The target is an EexN family lipoprotein from Hyphomicrobiales.

Target sequence: MRCLIALILLSAMAACSEQPGERTLTVSELVADDVLRAHHIARCRENPGELGHTPNCRNAQEAEGKARFQRMKKALGG

Starting antibody Fv, numbered sequentially along each chain: VH: EVQLEESGGGLVTPGGSLRLSCAASGYTISSYDMSWVRQTPEKRLEWVAFIYSEGGLKSYPDTVKGRFTISRDDAKNTLYLQMSSLQSEDTAMYYCTRNDRPKIDYWGRGTTLTVSS VL: QAVVTQESALTTSPGETVTLTCRSSTGAVTEDHFANWVQEKPDHLFTGLIGATNNRLAGVPVRFSGSLIGGKAALTITGAQTEDEAIYFCALRVNSHWVFGGGTKLTVL

Predicted complex (target, then binder):
């Protein structure tokens, strides 16, 4: 659903979360996309009070750990 | 109805530059990821540029990194591909695509770039 | 760097079920590769069919389905029709890149 109808409701309601760039990203998406993951990691570092506890920051940190583990496994001949 | 229309292709000599455009209609371009994909004369598809809906964030394969720049103009609802240092291997039909992360859901009709002496 | 491989050509008949496959040189194709299937018809007409392994895109006939079979992405056409004669590409998402297969030419006789 586009936010045009929700724009009227958005001025009376909170944020519209249906836009691709505004939604909560899954850990799987962030593991699979090193550019997107690095972007969110940097945003979290630069805004720790505002963003540090958000789902995207928690998911980005978890995804970074998983991606690092996968790289270590590949380097060891897995 | 979502439509993507590429333009700006043509004949360029090696080392030259060219900018491709992709006019989008039926949706707001800044709400979706978008990409450029090319089809070579040998019929291979190659991804060449990606722009995330998170403004300013972009990615490229190593084959074009530093030579190609994807960008968009939200007011014109138009995607661009600026190409420089063009070589014969860049000869292809260029398509813009909309990505509903992680799905490639719409394709344009393409515009042809030929790099030849 | 991943190389994505597809059958170069397949032939089927109207009403038959045909399955196209898509494999990666680096190992099994999983849900995290988000396999996409794209149809190319004459005059450079590209139409997305399947995204994220098995999600049929808007307007795509139900005879097209996507799956993972034996470590490969698969596109199945159940009850092939003559208009399904086309070239079919798969694309895998690998480390923020799209990697395309070489395409399968499907002939429907």
């Amino acid at each position: 659903m586009r936010c045009l109808i929700a724009l009227i409701l958005l001025s009376a309601m909170a944020a519209c979360s249906e836009q691709p760039g505004e939604r909560t990203l899954t850990v799987s998406e962030l593991v699979a996309d090193d550019v997107l993951r690095a972007h969110h990691i940097a945003r979290c570092r630069e805004n720790p009070g505002e963003l540090g506890h958000t789902p995207n920051c928690r998911n980005a940190q978890e995804a970074e750990g998983k991606a690092r583990f996968q790289r270590m496994k590949k380097a060891l001949g897995g | 109805e979502v439509q993507l229309e590429e333009s700006g292709g043509g004949l360029v000599t090696p080392g030259g530059s060219l900018r491709l455009s992709c006019a989008a209609s039926g949706y707001t371009i800044s709400s979706y990821d978008m990409s450029w994909v090319r089809q070579t004369p040998e019929k291979r598809l190659e991804w060449v540029a990606f722009i995330y809906s998170e403004g300013g964030l972009k990615s490229y394969p190593d084959t074009v990194k530093g030579r190609f720049t994807i960008s968009r103009d939200d007011a014109k609802n138009t995607l661009y591909l600026q190409m420089s240092s063009l070589q014969s291997e860049d000869t292809a039909m260029y398509y813009c695509t909309r990505n509903d992360r992680p799905k490639i859901d719409y394709w344009g009709r393409g515009t042809t770039l030929t790099v030849s002496s | 760097q991943a190389v994505v491989t597809q059958e170069s050509a397949l032939t089927t008949s109207p009403g038959e079920t045909v399955t196209l496959t898509c494999r990666s040189s680096t190992g099994a194709v999983t849900e995290d590769h988000f396999a996409n299937w794209v149809q190319e018809k004459p005059d450079h007409l590209f139409t997305g069919l399947i995204g994220a392994t098995n999600n049929r895109l808007a307007g795509v006939p139900v005879r097209f389905s996507g799956s993972l079979i034996g470590g490969k992405a698969a596109l199945t056409i159940t009850g092939a029709q003559t208009e399904d004669e086309a070239i079919y590409f798969c694309a895998l998402r690998v480390n923020s890149h799209w990697v395309f297969g070489g395409g399968t030419k499907l002939t429907v006789l």

All structures and outcomes here are computed by structure prediction, and no binding has been measured.

The first design combines VH Leu57→Ile in CDR-H2 with VH Arg101→Val in CDR-H3, and predicted binding is reduced. Both bring in β-branched side chains, and the second also removes a positive charge. Neither this design nor the starting Fv is placed reliably on the target, so there are no dependable contacts to explain the drop. The starting Fv remains the running best.

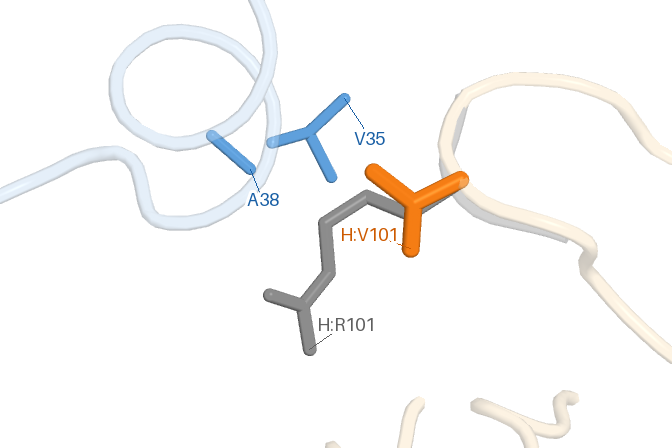
VH Arg101→Val near target Val35 and Ala38, with the old binder laid onto the new pose (old side chain gray, new one orange, target residues blue). The close-ups each come from a single predicted structure, whose polar contacts are dashed; the discussion ignores those that don't recur across predictions.

VH Ser53→Ala, VL Asp32→Gly and VL Ser96→Lys together come out behind in the prediction. A hydroxyl goes from CDR-H2, a carboxylate goes from CDR-L1, and a small polar residue in CDR-L3 becomes long and positive. With the binding mode still uncertain, the loss can't be assigned to any one of them.

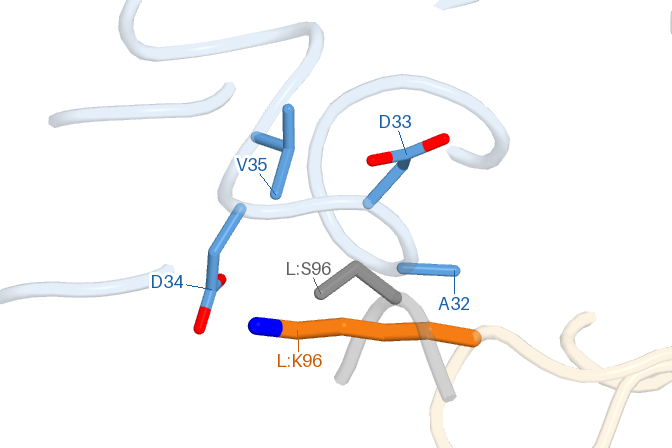
VL Ser96→Lys with target Ala32, Asp33, Asp34 and Val35.

With VH Ser31→Ile and VL Arg93→Thr, the Fv is predicted to bind worse. CDR-H1 gains a hydrophobic side chain, while CDR-L3 loses a long, positively charged one. Again no trustworthy pose shows which matters.

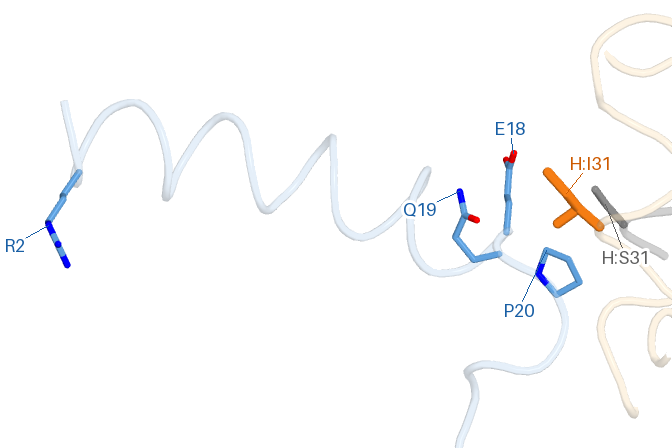
VH Ser31→Ile with target Arg2, Glu18, Gln19 and Pro20.

Pairing VH Glu54→Ser with VH Arg101→Ser is predicted to weaken binding. Two long, oppositely charged side chains become short and neutral, which leaves net charge alone but shortens the reach of CDR-H2 and CDR-H3. The docking is too uncertain to say whether reach is the problem.

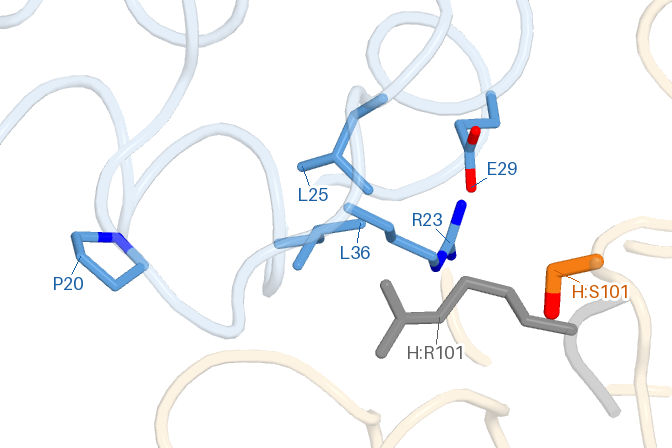
VH Arg101→Ser with target Pro20, Arg23, Leu25, Glu29 and Leu36.

VH Thr28→Ile plus VH Ser31→Asp leaves predicted binding essentially unchanged. Adding a hydrophobic group and a negative charge to CDR-H1 does not settle the Fv onto the target, and neither substitution is kept.

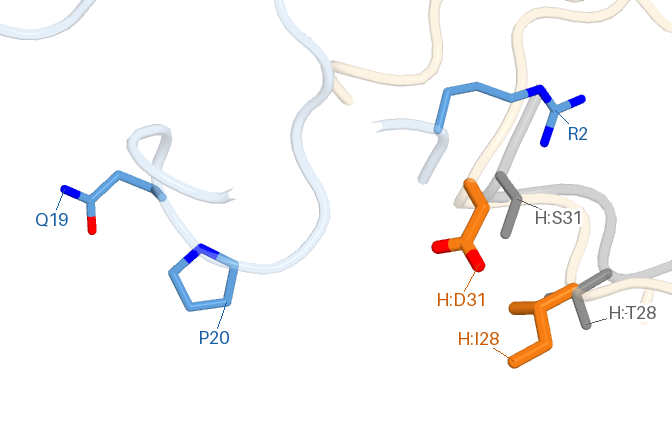
VH Ser31→Asp and VH Thr28→Ile with target Arg2, Gln19 and Pro20.

Next come VH Tyr52→Phe, VH Ser53→Arg and VH Arg101→Met, and predicted affinity decreases. CDR-H2 keeps its aromatic ring but loses the phenolic hydroxyl and gains a bulky cation next door, while VH position 101 stays long but turns neutral. No dependable interface emerges to separate these effects.

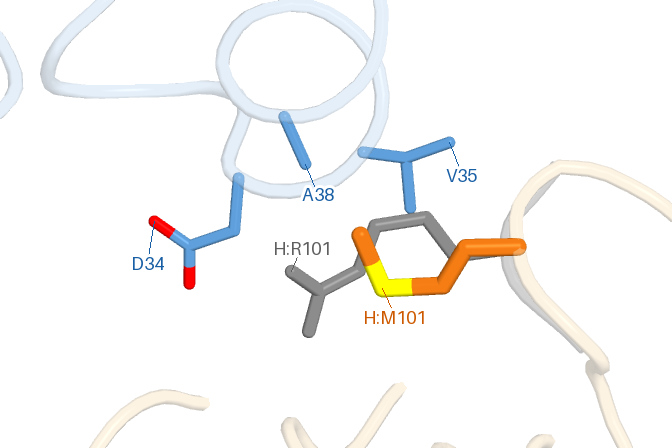
VH Arg101→Met near target Asp34, Val35 and Ala38, with the old binder laid onto the new pose.

VH Leu57→Ile, this time with VL Asn95→Ala, is predicted to bind worse than the starting Fv. The first moves a branch point closer to the backbone, and the second removes an amide from CDR-L3. Both designs containing VH Ile57 have fallen behind, but each has a second substitution and an unresolved pose, so the case against isoleucine is only suggestive.

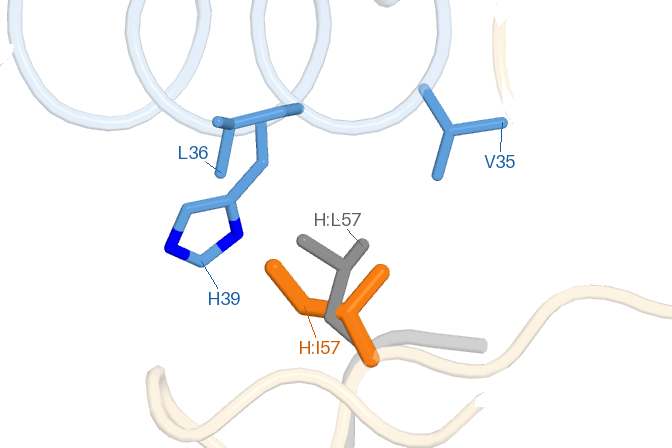
VH Leu57→Ile with target Val35, Leu36 and His39.

For VH Arg101→Lys with VL Asn95→Asp, predicted binding is about the same. Lysine preserves a long, positive side chain, and aspartate preserves roughly the shape of asparagine. Designs with Val, Ser or Met at VH position 101 all lost ground, so length and charge together may be useful there, though none of these is a single substitution or has a reliable pose. The running best stays as it is.

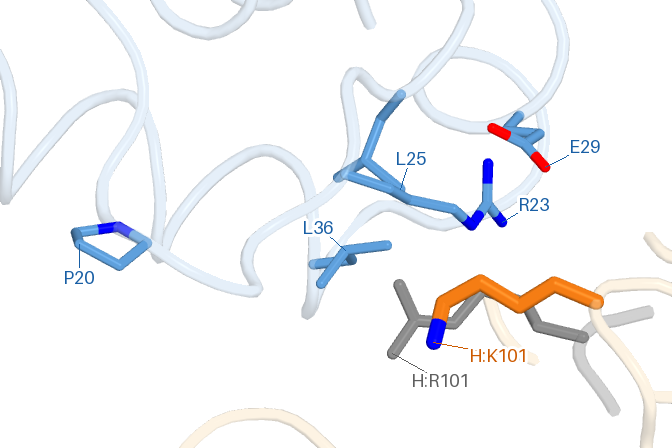
VH Arg101→Lys with target Pro20, Arg23, Leu25, Glu29 and Leu36.

VH Ser59→Ala and VL Phe34→Trp make no real difference to predicted binding. Dropping a hydroxyl in CDR-H2 and enlarging the aromatic ring in CDR-L1 leaves the placement as uncertain as before, and the pair is not carried forward.

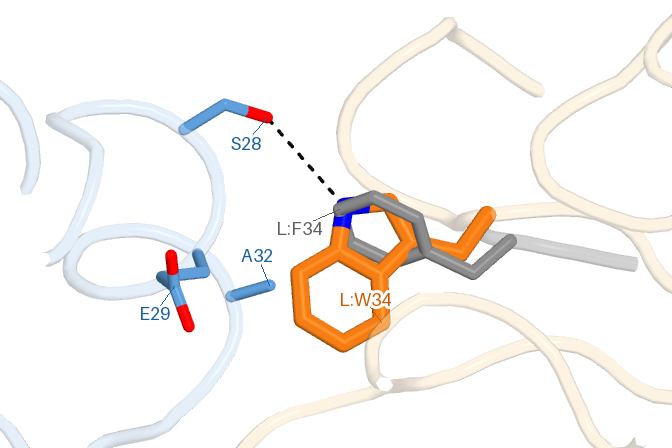
VL Phe34→Trp with target Ser28, Glu29 and Ala32.

When VH Ser31→Asp is combined with VH Tyr32→Gly, predicted binding is improved, and this design becomes the running best. The Fv now has a well-defined pose, with VL Asp32 and VL Phe34 against the target helix around Ser28 and VL Ser96 near target Ala32 to Val35. Yet neither new residue touches the target consistently, so their contacts don't explain the gain. VH Asp31 did not help alongside Ile28, which hints that removing the tyrosine matters, perhaps by giving the loop room or flexibility. Gly32 is not tested alone, however.

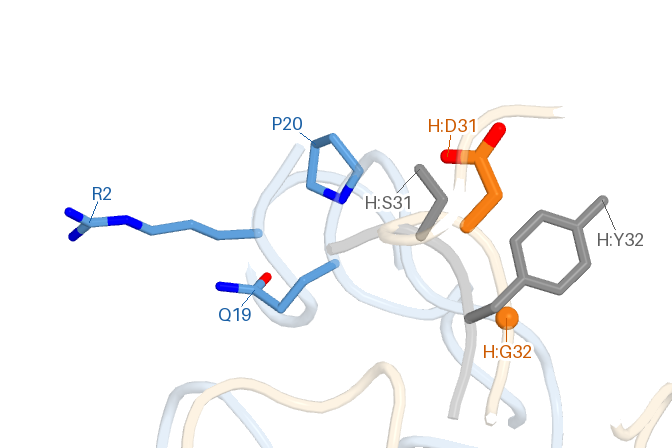
VH Ser31→Asp and VH Tyr32→Gly with target Arg2, Gln19 and Pro20.

On that background, VL Asp32→Gly with VL Phe34→Tyr comes out far behind in the prediction. In the running best, VL Asp32 rests against target Ser28 and hydrogen-bonds to it, while VL Phe34 lies on target Ser28, Glu29 and Ala32. After the substitutions there is no longer a reliable pose. Glycine has no side chain to make that hydrogen bond, and tyrosine adds a hydroxyl that needs space and a partner. Either could unsettle CDR-L1.

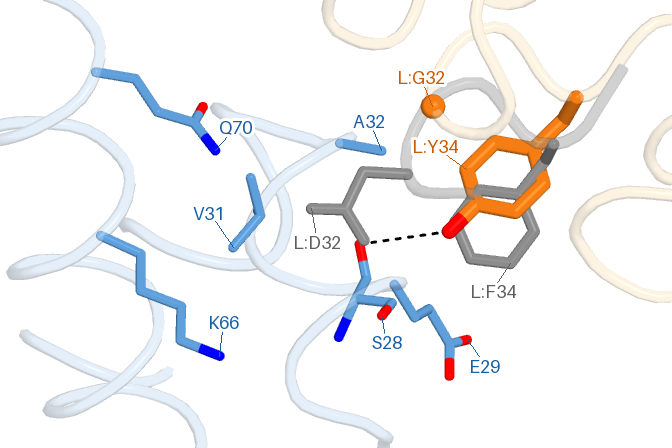
VL Phe34→Tyr and VL Asp32→Gly with target Ser28, Glu29, Val31, Ala32, Lys66 and Gln70.

VL Asp32→Tyr together with VL Ser96→Ala reduces predicted binding. Besides replacing the aspartate that bonds to target Ser28, this alters a well-connected serine. VL Ser96 makes a main-chain hydrogen bond with target Ala32, hydrogen-bonds to Asp34, and nestles against Asp33 and Val35. Alanine could in principle keep the main-chain bond, but it has no hydroxyl to offer an acidic neighbor. The pose becomes uncertain again, plausibly because polar anchors in both light-chain loops are altered at once.

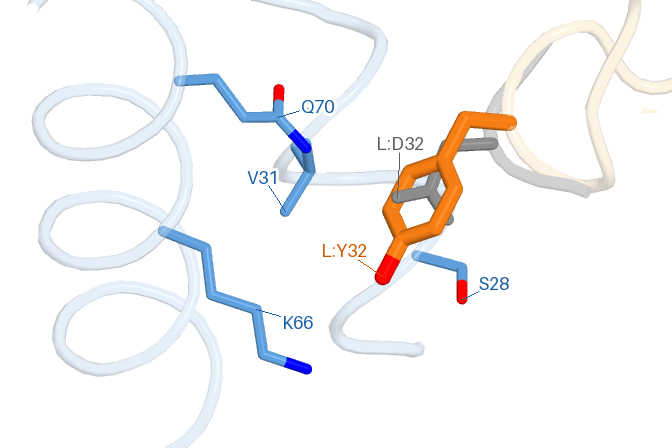
VL Asp32→Tyr with target Ser28, Val31, Lys66 and Gln70.

With VL Phe34→Met and VL Arg93→Lys, predicted affinity increases by a large margin, making this the running best. The methionine still covers target Ser28 and Glu29 but gives up the phenylalanine's contact with Ala32. The lysine keeps the salt bridge that arginine made with target Asp33 and also lies against Ala32 and Asp33. The heavy chain gains contacts too: VH Glu54 meets target His39 and hydrogen-bonds to His40, and VH Arg101 forms a hydrogen bond with target Arg23 involving the backbone. One reading is that two flexible, slimmer side chains let the whole Fv seat more snugly, although the credit can't be divided between them.

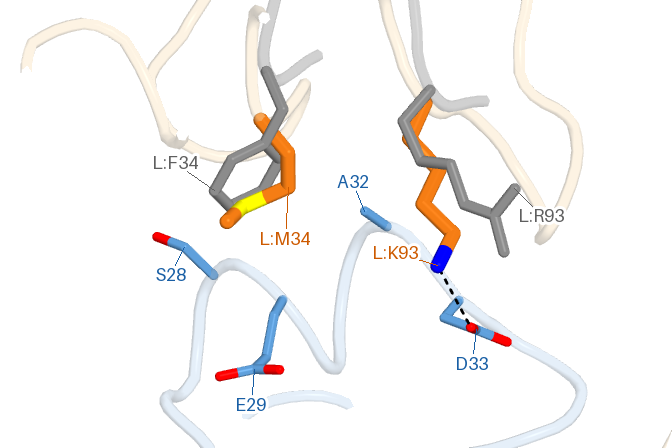
VL Phe34→Met and VL Arg93→Lys with target Ser28, Glu29, Ala32 and Asp33.

VH Lys58→Pro and VH Ser59→Thr are predicted to weaken binding sharply. The lysine only grazes target Val35, and proline loses that touch, while threonine picks up packing on Val35 that serine lacked. So small an exchange hardly explains so large a drop. Proline restricts the backbone and removes an amide hydrogen, so it may distort the CDR-H2 segment that presents VH Tyr52 and Leu57, but that is an inference.

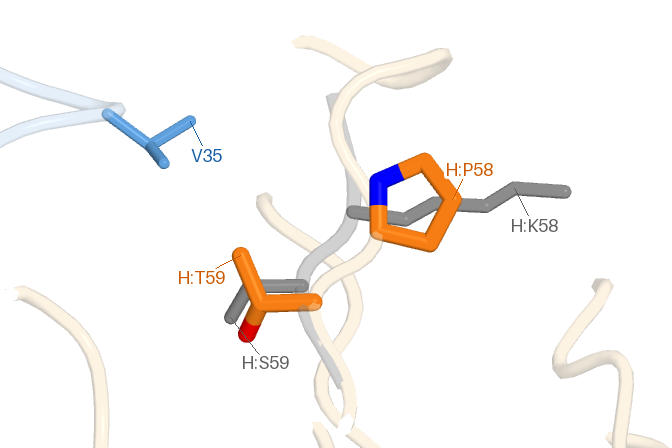
VH Ser59→Thr and VH Lys58→Pro with target Val35.

A design with VH Arg101→Gly, VL Met34→Phe and VL Val94→Tyr is predicted to bind much worse. VH Arg101 lies across target Arg23, Leu25 and Leu36, and glycine only brushes Arg23 and Glu29. That relieves a close approach of two positive charges but sacrifices the packing on the leucines. VL Phe34 regains target Ala32, while VL Tyr94 loses the valine's faint contact with it.

The effects spread further. VL Asn95 gains hydrogen bonds to target Asp34, but VH Glu54 loses its bond to His40, and VL Asp32 loses both its packing on Val31 and a salt bridge with Lys66. The interface seems to shift, and the new bonds do not make up for the losses, whichever substitution drives them.

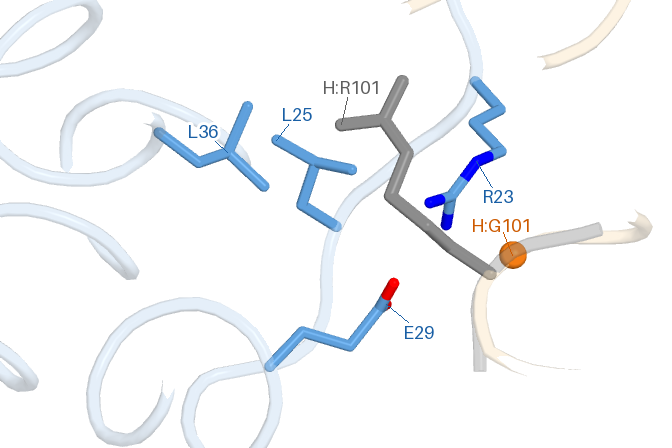
VH Arg101→Gly with target Arg23, Leu25, Glu29 and Leu36.

Predicted binding is greatly reduced by VH Tyr52→Met with VL Ser96→Ile. In the running best, VH Tyr52 hydrogen-bonds to target Asp33 and packs against Asp33, Val35 and Leu36. VL Ser96 now bonds to the Asp33 and Asp34 side chains and to the backbone of Ala32, Asp34 and Val35. Methionine and isoleucine both lack a hydroxyl, and isoleucine also brings bulk into a closely fitted polar site. The design has no reliable pose, which fits the idea that this acidic stretch needs hydrogen-bond donors.

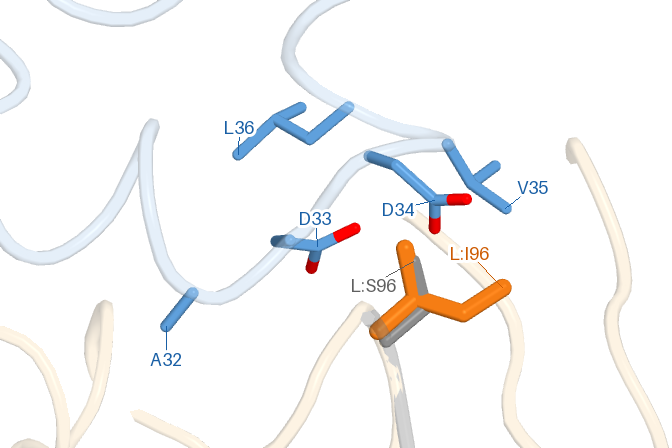
VL Ser96→Ile with target Ala32, Asp33, Asp34, Val35 and Leu36, with the variant laid onto the earlier design's pose.

VH Asp31→Ser, VH Ser53→Met and VH Lys58→Phe come out ahead in the prediction, and all three enter the running best. VH positions 31 and 53 have no lasting contact with the target before or after, and the phenylalanine skims target Val35 just as the lysine did. Direct contacts therefore don't account for the improvement, which may come from loop shape or the removal of charges. The return to serine does show that VH Asp31 is not required on this background.

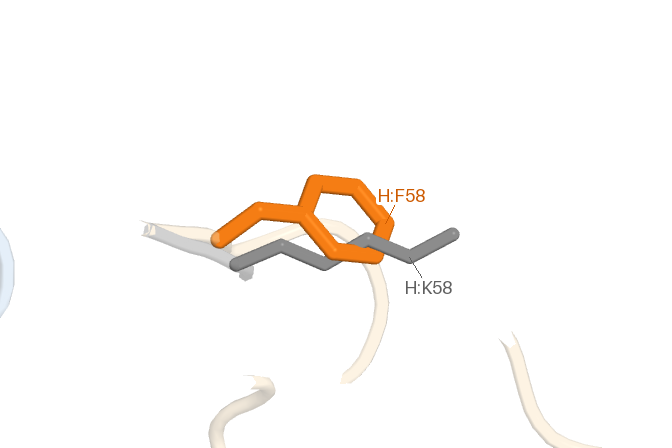
VH Lys58→Phe, with no target residue close enough to be drawn.

With VH Asp100→Gln and VL Asp32→Tyr, predicted affinity decreases steeply. VH position 100 stays off the target with either residue, though it could influence the shape of CDR-H3. The visible change is at VL position 32, where tyrosine keeps the packing on target Ser28 and Val31 but loses the hydrogen bonds to Ser28 and Gln70 and the salt bridge with Lys66. VL Lys93 also loses its packing on target Ala32, and VL Ser96 loses its bonds to Asp33 and the Asp34 backbone. Losing the carboxylate is the likelier cause, in keeping with the setbacks in every design that replaces it, though it is never changed alone.

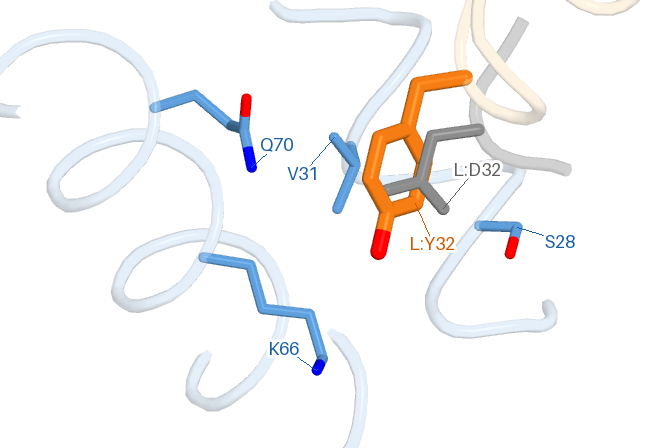
VL Asp32→Tyr with target Ser28, Val31, Lys66 and Gln70.

The best design overall is the one that adds VH Met53 and Phe58. It differs from the start by VH Tyr32→Gly, VH Ser53→Met, VH Lys58→Phe, VL Phe34→Met and VL Arg93→Lys. It is predicted to bind far better than the starting Fv, and its interface is modelled with confidence.

Its sequence: VH: EVQLEESGGGLVTPGGSLRLSCAASGYTISSGDMSWVRQTPEKRLEWVAFIYMEGGLFSYPDTVKGRFTISRDDAKNTLYLQMSSLQSEDTAMYYCTRNDRPKIDYWGRGTTLTVSS VL: QAVVTQESALTTSPGETVTLTCRSSTGAVTEDHMANWVQEKPDHLFTGLIGATNNRLAGVPVRFSGSLIGGKAALTITGAQTEDEAIYFCALKVNSHWVFGGGTKLTVL

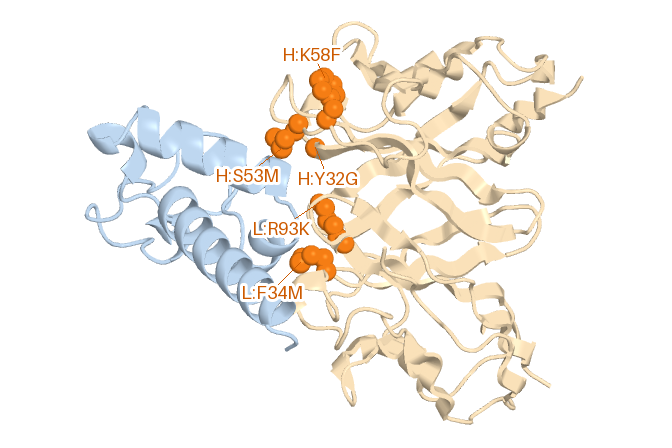
The whole final complex, with the target pale blue, the binder pale orange and the side chains that differ from the start as orange spheres.

The predictions favor a binder that meets the acidic target residues Asp33 and Asp34 with hydrogen-bond donors and a positive charge. That means a small hydroxyl side chain at VL Ser96, a tyrosine at VH position 52 that also covers Val35 and Leu36, and a lysine at VL position 93 for the salt bridge to Asp33. The backbones of VL Asn95 and Ser96 secure target Ala32. Nearby, the predictions favor a short carboxylate at VL position 32 to engage target Ser28, Lys66 and Gln70, and a flexible methionine at VL position 34 over Ser28 and Glu29.

The heavy chain supplies further packing, with the long side chain of VH Arg101 across target Leu25, Glu29 and Leu36, VH Leu57 on Val35 and His39, and VH Glu54 on His39. VH Gly32, Met53 and Phe58 accompany predicted gains without a clear role in contact. The changes to avoid, bearing in mind that each was tried alongside others, are replacing VL Asp32, removing the hydroxyl from VL Ser96 or VH Tyr52, shortening VH Arg101, and putting proline at VH position 58.